# Substitutions in a minibinder against a bacterial GntR family transcriptional regulator

The target is a bacterial GntR family transcriptional regulator: MESVNRNATLTEQAVDSIRLEIIKGSLIPGPLYTGSEVARKLGVSRTPVREALMELARRGMVRIEDKRGFRVLKTSLDALLQVFQVRIMLEVPLSRLATLNKNDSASAEFESAVAQFLTAAESGDPNAVLRADRDFHQTLLSGSGNEKALVILQEQRDFVLSTGVGTVPTSRSAMECFNDHADIISGYREGDPQAVGRAVFRHIANTAQVLIQQETLNCPEFATADVEQSFAWLSTPSEGVL

The starting design is a minibinder of 71 residues: SVEAERRDIHEQLLRAARWLIRSARPRLGVPNSSPERRALHDRAEARADELARTGDDEAVIRLIVDFLDAI

Here is the predicted structure of the unmutated complex.
């Protein structure tokens, strides 16, 4: 059994490789592709490829058409906005809970994630900073105590990455990405859950806004997006709930 | 206070749950949907109302997560 190996398994490698081909545009929405042709290209057997495609289908990046192959799923503006909406509805309250409940162990893990994020930002490598950004958010949210929510949030992040969209380096430098998290970091250090929640909301909403503006230049349909209205329900206090 | 903060987090989670359920009405075809889809929506709505009285943050998170999986 390869499942106890800490190195990436052949299935994990196949997931990453197929995801990269989608991001690069080598696998595009529409055409039917076969697992056999992907296995041949990757130089591996069909079993890890089939497992990878099942995982990618679970993440919403491909659709398996039984015994025929798979198709890459097309990203829509609506789907992209829904990802950020899900992130805001869960990450804002969960980050407040993590801050409220933090202990010495959680604080140490958080500071380690901040240090790694800063190191990645200083390297200027977009891939390194995006991995560190992902790890930072997962570390913060792990303090909430809800593992199922963490899995769902990771899937949403993977979905966005599979579309090939990202703000670094296109709209932000690696250091600018790190600096966008400054208010989250200071709020957490001060033990101020409301400050953290506000900072997380602003960070996610700003990231969505930047991404939509960036993608508007590439796809005019995005020009009609009303990002602020899409998130207004969370940022507007009190009147709508009771 | 810690109690006040926890109440506010609970209210925020409830607001998110109710927004999610309301936002899913077009996808589910409510009110003219199949009995099955209408029951899904109505059960989620009733559960959110029940949880509004409890302060049980974990239960509200579970409602959000389970509803997202169902739609």
């Amino acid at each position: 059994m390869e499942s106890v190996n800490r190195n990436a398994t052949l299935t994990e490698q196949a997931v990453d490789s197929i995801r990269l081909e989608i991001i690069k545009g080598s696998l595009i929405p529409g055409p039917l592709y076969t697992g056999s042709e992907v296995a041949r290209k990757l130089g591996v057997s069909r079993t890890p490829v089939r497992e990878a495609l099942m995982e990618l289908a679970r993440r919403g990046m491909v659709r398996i058409e039984d015994k025929r192959g798979f198709r890459v799923l097309k990203t829509s503006l609506d789907a992209l906005l829904q990802v950020f909406q899900v992130r805001i509805m869960l990450e804002v309250p969960l980050s407040r809970l993590a801050t409220l409940n933090k202990n010495d162990s959680a604080s140490a893990e958080f500071e380690s994630a901040v240090a790694q994020f800063l190191t990645a930002a200083e390297s200027g490598d977009p891939n390194a900073v995006l991995r560190a950004d992902r790890d930072f958010h997962q570390t913060l949210l792990s303090g909430s105590g809800n593992e199922k929510a963490l899995v769902i949030l990771q899937e949403q992040r993977d979905f966005v990455l599979s579309t090939g969209v990202g703000t670094v380096p296109t709209s932000r430098s690696a250091m600018e990405c790190f600096n966008d998290h400054a208010d989250i970091i200071s709020g957490y250090r001060e033990g101020d859950p409301q400050a953290v929640g506000r900072a997380v909301f602003r960070h996610i909403a700003n990231t969505a806004q930047v991404l939509i503006q960036q993608e508007t230049l590439n796809c005019p349909e995005f020009a009609t997006a009303d990002v602020e209205q899409s998130f207004a329900w969370l940022s507007t206090p009190s009147e709508g709930v009771l | 206070s810690v109690e006040a903060e926890r109440r506010d987090i609970h209210e925020q989670l409830l607001r998110a749950a109710r927004w999610l359920i309301r936002s899913a009405r077009p996808r589910l075809g409510v009110p003219n949907s199949s009995p099955e889809r209408r029951a899904l929506h109505d059960r989620a709505e009733a559960r959110a109302d029940e949880l509004a009285r409890t302060g049980d943050d974990e239960a509200v998170i579970r409602l959000i997560v389970d509803f997202l999986d169902a739609i």

All structures and binding effects described here are computed predictions, not measurements.

1. Arg15, in the binder's first helix, only grazes the target's Trp233, Leu234, Thr236 and Ser238. What does R15I do to the starting design? The substitution is predicted to be harmful, so the starting design remains the current lead. The variant cannot be placed reliably on the target, which leaves no new contacts to explain the result. One possibility is that isoleucine, which branches close to the backbone, fits awkwardly at this point in the helix.

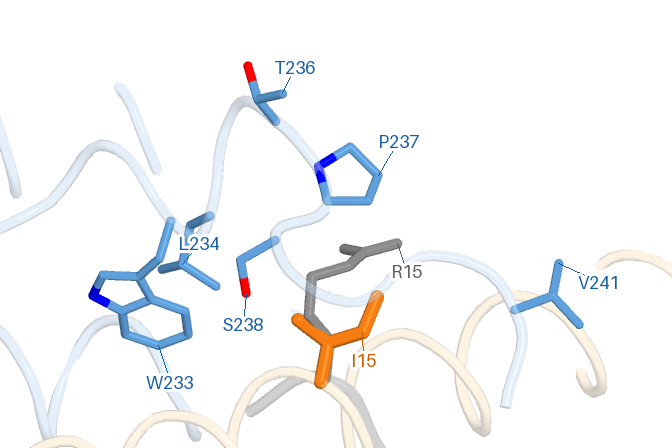
R15I near the target's Trp233, Leu234, Thr236 and Ser238, with the old side chain in gray, the new one in orange and target residues in blue. Only one of the repeated predictions is pictured each time, with dashes for its possible hydrogen bonds; some don't hold up in repeat predictions, and the text doesn't count them.

2. In the binder's third helix, Ile61 rests against the target's Leu94 and Asn146. How does the design fare with I61S? The calculation finds it harmless but no improvement, and Ile61 is kept. The small, polar serine makes only glancing contact with the same two residues. Since the packing thins out at no clear cost, this side chain probably supplies little of the predicted binding.

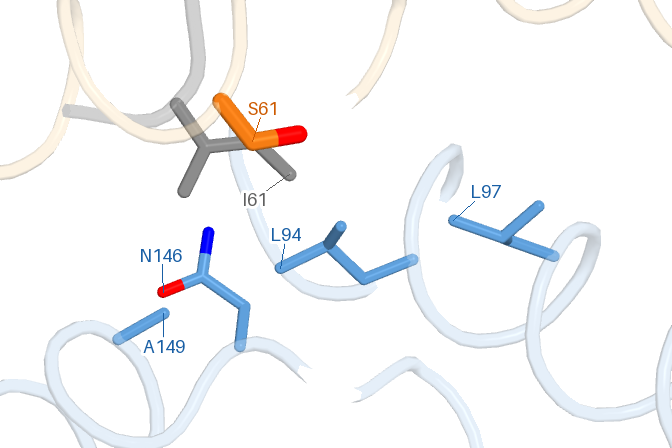
I61S with the target's Leu94, Leu97, Asn146 and Ala149.

3. Glu58, also in the binder's third helix, has no consistent partner on the target. Does E58Q make a difference? It is strongly favored by the calculation, and the variant becomes the current lead. Gln58 forms a hydrogen bond to the backbone of the target's Ser144, while the binder's neighboring Asp57 comes to lie against the target's Leu97. Glutamine is about the size of glutamate, but it is uncharged and its amide can donate a hydrogen bond. That probably lets it approach a backbone carbonyl that a carboxylate would avoid.

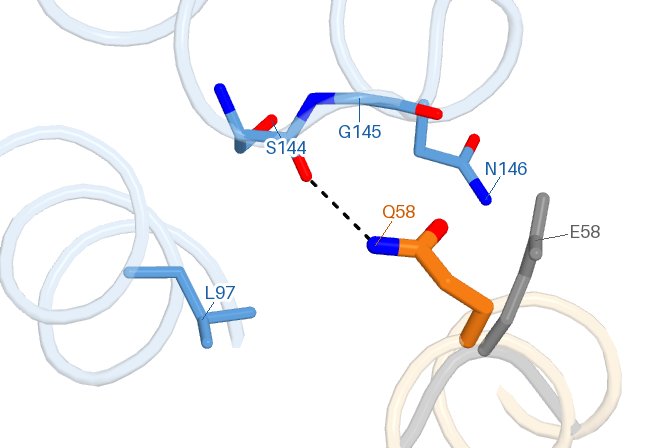
E58Q with the target's Leu97, Ser144, Gly145 and Asn146.

4. Ala4 sits near the start of the binder's first helix and makes no lasting contact with the target. What follows from A4M? This substitution is predicted to be very harmful and is dropped. Methionine finds no steady partner either, so the contacts do not explain the loss. An effect on the binder's own helix is conceivable, but remains a guess.

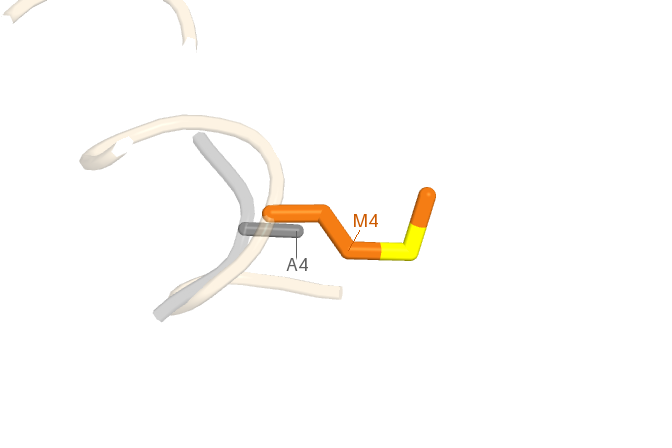
A4M, with no target residue close enough to be drawn.

5. The binder's Glu5, in the first helix, forms a salt bridge with the target's Arg96, lies against Leu100 and Pro193, and hydrogen-bonds to Gln194. What is the effect of E5Q? The calculation disfavors it, and the current lead keeps Glu5. Of those contacts, Gln5 retains only the one with Leu100. The negative charge probably draws the side chain toward Arg96 and holds it where it can also reach Pro193 and Gln194, something a neutral amide of similar shape does less well.

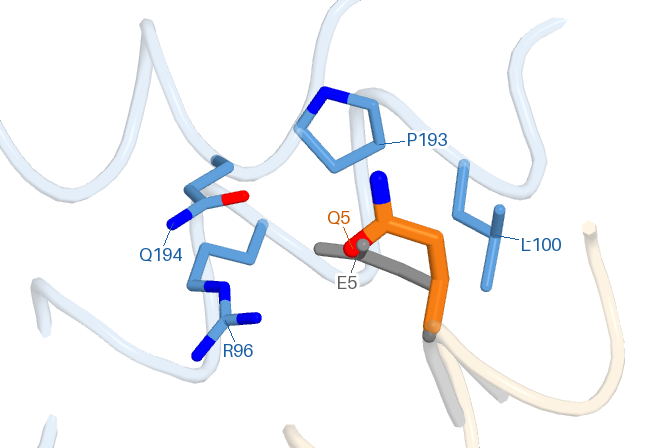
E5Q with the target's Arg96, Leu100, Pro193 and Gln194.

6. Two turns along the same helix, the binder's Gln12 leans on the target's Pro93 and hydrogen-bonds to Arg96. How does Q12N, which keeps the amide on a shorter side chain, compare? It is predicted to be harmful and is not carried forward. Asn12 loses both interactions and merely brushes the target's Arg96, Gly240, Val241 and Leu242. Reach is the likely issue: with one methylene fewer, there is less surface to lay against the proline, and the amide falls short of a good bond to the arginine.

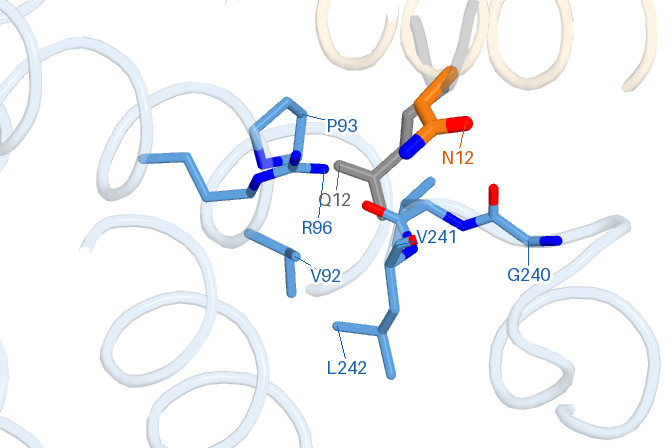
Q12N with the target's Val92, Pro93, Arg96, Gly240, Val241 and Leu242.

7. Arg6, in the binder's first helix, lies along the target's Leu100 and makes a hydrogen bond to Asn101. What happens with R6V? The variant is strongly disfavored, so Arg6 stays. Val6 hardly reaches Leu100, and the binder's Val2 loses its own contact with that leucine. Arginine offers a long hydrocarbon stem for packing and a polar tip for hydrogen bonding. The short valine replaces neither, which may loosen this whole end of the helix from the target.

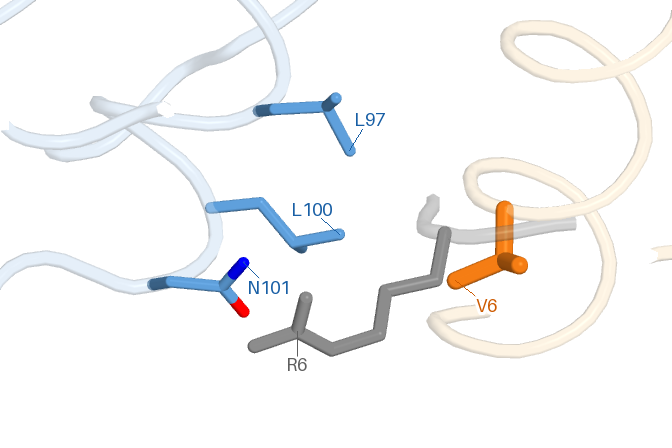
R6V with the target's Leu97, Leu100 and Asn101.

8. The binder's Asp8, in the first helix, makes a salt bridge with the target's Arg96. How is D8N judged? The prediction is that it does considerable harm, and the current lead is unchanged. Asn8 still reaches Arg96, but through a hydrogen bond with no pairing of charges, and the binder's Ala16 loses contact with the target's Trp233. Together with step 5, this suggests that Arg96 is best met by negative charge at both binder positions 5 and 8.

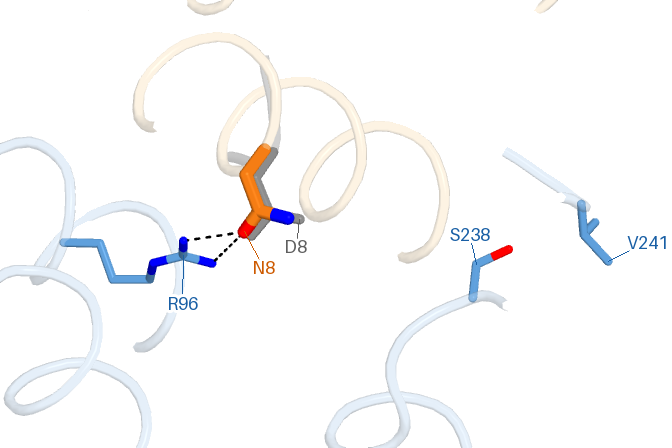
D8N with the target's Arg96, Ser238 and Val241.

9. Val65, in the binder's third helix, nestles among the target's Lys148, Ala149 and Ile152. What comes of adding a carbon with V65L? The substitution is disfavored by the calculation and set aside. Leu65 touches the same three residues, so the contacts alone do not account for the result. A plausible reading is that valine already fills the space against this target helix, and the longer leucine crowds it without finding a new partner.

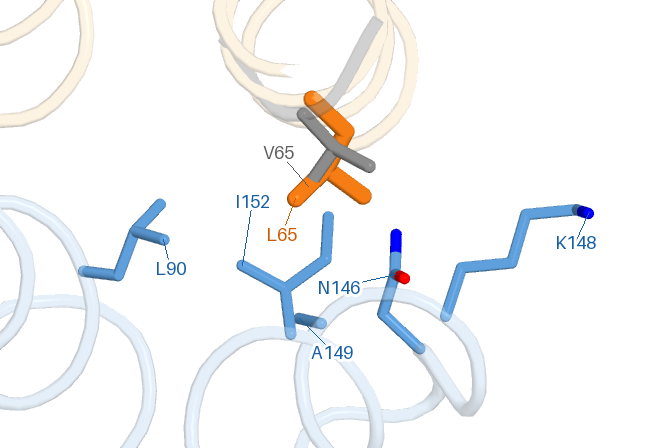
V65L with the target's Leu90, Asn146, Lys148, Ala149 and Ile152.

10. Near the end of the binder's third helix, Asp69 forms a salt bridge with the target's Lys148. What does reversing the charge with D69R do? It is predicted to be helpful, and the current lead now carries E58Q+D69R. Arg69 gives up Lys148, lies against the target's Ile152 and forms a salt bridge with Glu155. Elsewhere, the binder's Gln58 gains a hydrogen bond to the target's Asn146, and the binder's Leu68 also meets Ile152. The longer side chain seems to trade one charge pair for another while adding nonpolar contact that aspartate could not offer.

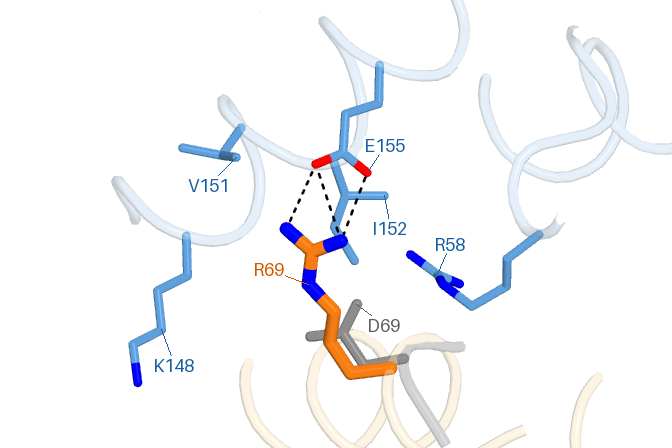
D69R with the target's Arg58, Lys148, Val151, Ile152 and Glu155.

11. The binder's Arg62, in the third helix, only skims Asn146 in a loop of the target. Where does R62N leave the design? The calculation favors it, making E58Q+R62N+D69R the current lead. Asn62 hydrogen-bonds to Asn146. The salt bridge from the binder's Asp66 to the target's Lys148, seen in the starting design, returns, although the binder's Trp19 loses contact with the target's Gln85. A compact amide probably suits the short distance to the loop, and removing a positive charge near Lys148 may also help.

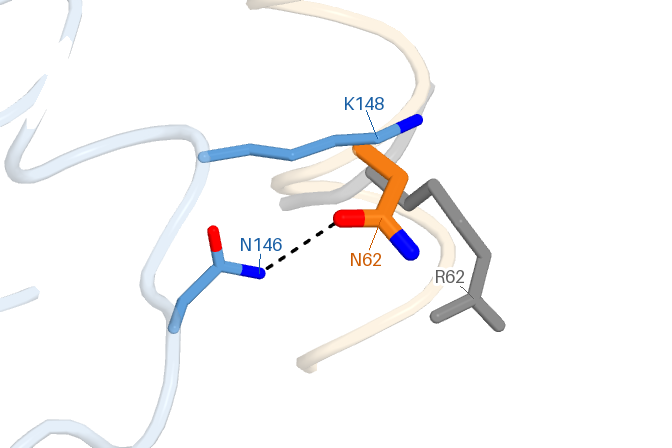
R62N with the target's Asn146 and Lys148.

12. Back in the first helix, the binder's Ile9 sits against the target's Arg96 and Leu97. What is the result of I9K? It is predicted to be highly harmful, and Ile9 is retained. No trustworthy bound arrangement emerges for the variant, so any reason must be inferred from the current lead's structure. There, lysine would bring a charge into a largely nonpolar contact, directly beside the like charge of Arg96.

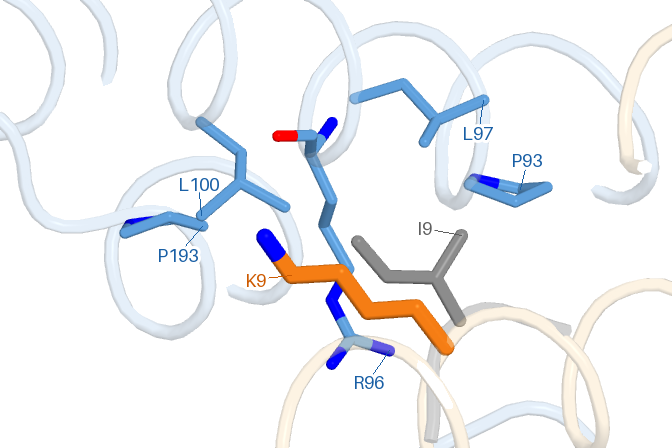
I9K, with the variant laid onto the earlier design's pose, beside the target's Pro93, Arg96, Leu97, Leu100 and Pro193.

13. One turn further on, the binder's Leu13 touches the target's Pro93. Does the aromatic ring of L13F change the prediction? The substitution comes out as harmless, with no clear gain, so the current lead keeps leucine. Phe13 reaches the target's Leu94 as well as Pro93, while the binder's Val2 loses contact with the target's Leu100. The site appears to have room for a larger hydrophobic group, and the gain in one place may be offset by the loss in the other.

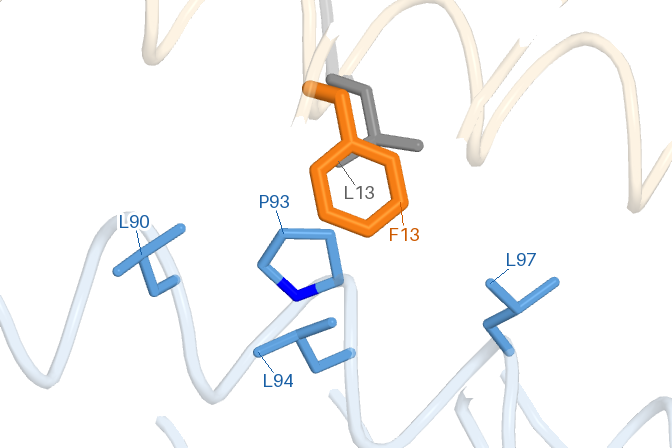
L13F with the target's Leu90, Pro93, Leu94 and Leu97.

14. In the current lead, Arg15 of the first helix makes only faint contact with the target's Thr236. How does R15A turn out? It is predicted to be neutral and is not adopted. Ala15 lightly touches the target's Trp233, and the binder's Asp8 picks up a contact with the target's Pro237. The arginine therefore seems dispensable. The harm in step 1 more likely came from introducing isoleucine, which suits a helix less well than alanine, although the two substitutions are made in different leads.

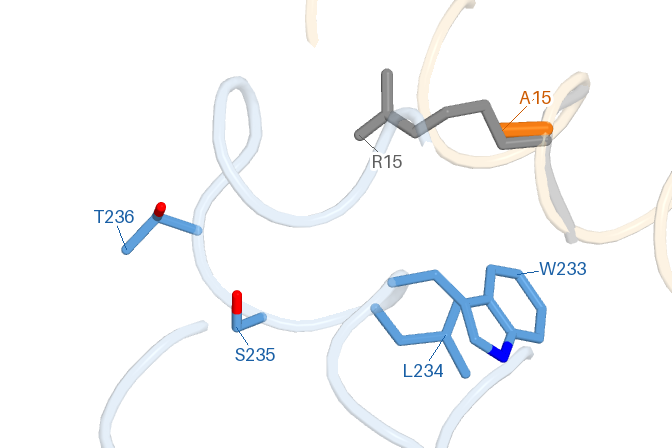
R15A with the target's Trp233, Leu234, Ser235 and Thr236.

15. Pro31 lies in a loop of the binder and has no regular contact with the target. What does P31E bring? The calculation neither favors nor disfavors it, and Pro31 stays. Glu31 likewise has no steady partner, though the binder's Trp19 regains its contact with the target's Gln85. This loop position probably lies too far from the interface for its charge or rigidity to matter much.

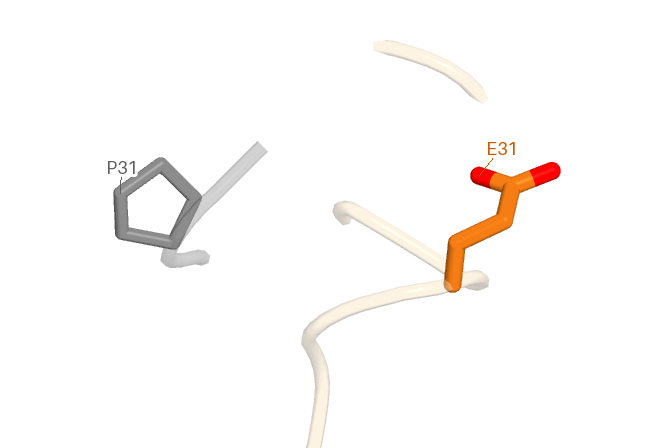
P31E, with the old binder laid onto the new pose and no target residue near enough to be drawn.

The best design in the series carries E58Q+R62N+D69R, and the calculation strongly favors it over the starting design, with a confidently predicted interface. Its sequence is: SVEAERRDIHEQLLRAARWLIRSARPRLGVPNSSPERRALHDRAEARADELARTGDDQAVINLIVDFLRAI

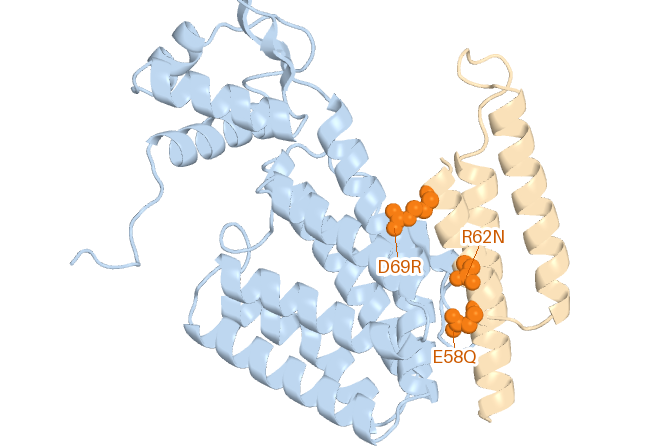
The whole final complex, with the target in pale blue, the binder in pale orange and the side chains of E58Q+R62N+D69R as orange spheres.

Against this target, the predictions favor a binder that engages through its first and third helices. On the first, they favor acidic side chains at positions 5 and 8 to pair with the target's Arg96, and a hydrophobic one at position 9 against Arg96 and Leu97. Positions 6 and 12 do best with long side chains that both pack and hydrogen-bond: arginine for the target's Leu100 and Asn101, and glutamine for its Pro93 and Arg96. Position 13 accepts leucine or phenylalanine. The binder's Ala16, Trp19 and Leu20 cover the target's Met89, though no step tests them.

On the third helix, the predictions favor neutral amides at positions 58 and 62, facing the target's Ser144 backbone and Asn146. They prefer a compact valine at position 65, and at position 69 an arginine that reaches across the target's Ile152 to Glu155. The binder's Ile64 and Leu68 add hydrophobic contact and its Asp66 pairs with the target's Lys148, all untested, while position 61 tolerates serine.

The calculation disfavors neutralizing the acids around the target's Arg96, placing lysine at binder position 9, shortening the side chains at 6 and 12, and enlarging the valine at 65 to leucine. It also disfavors methionine at 4 and isoleucine at 15, so a position with little or no target contact cannot be assumed free to change.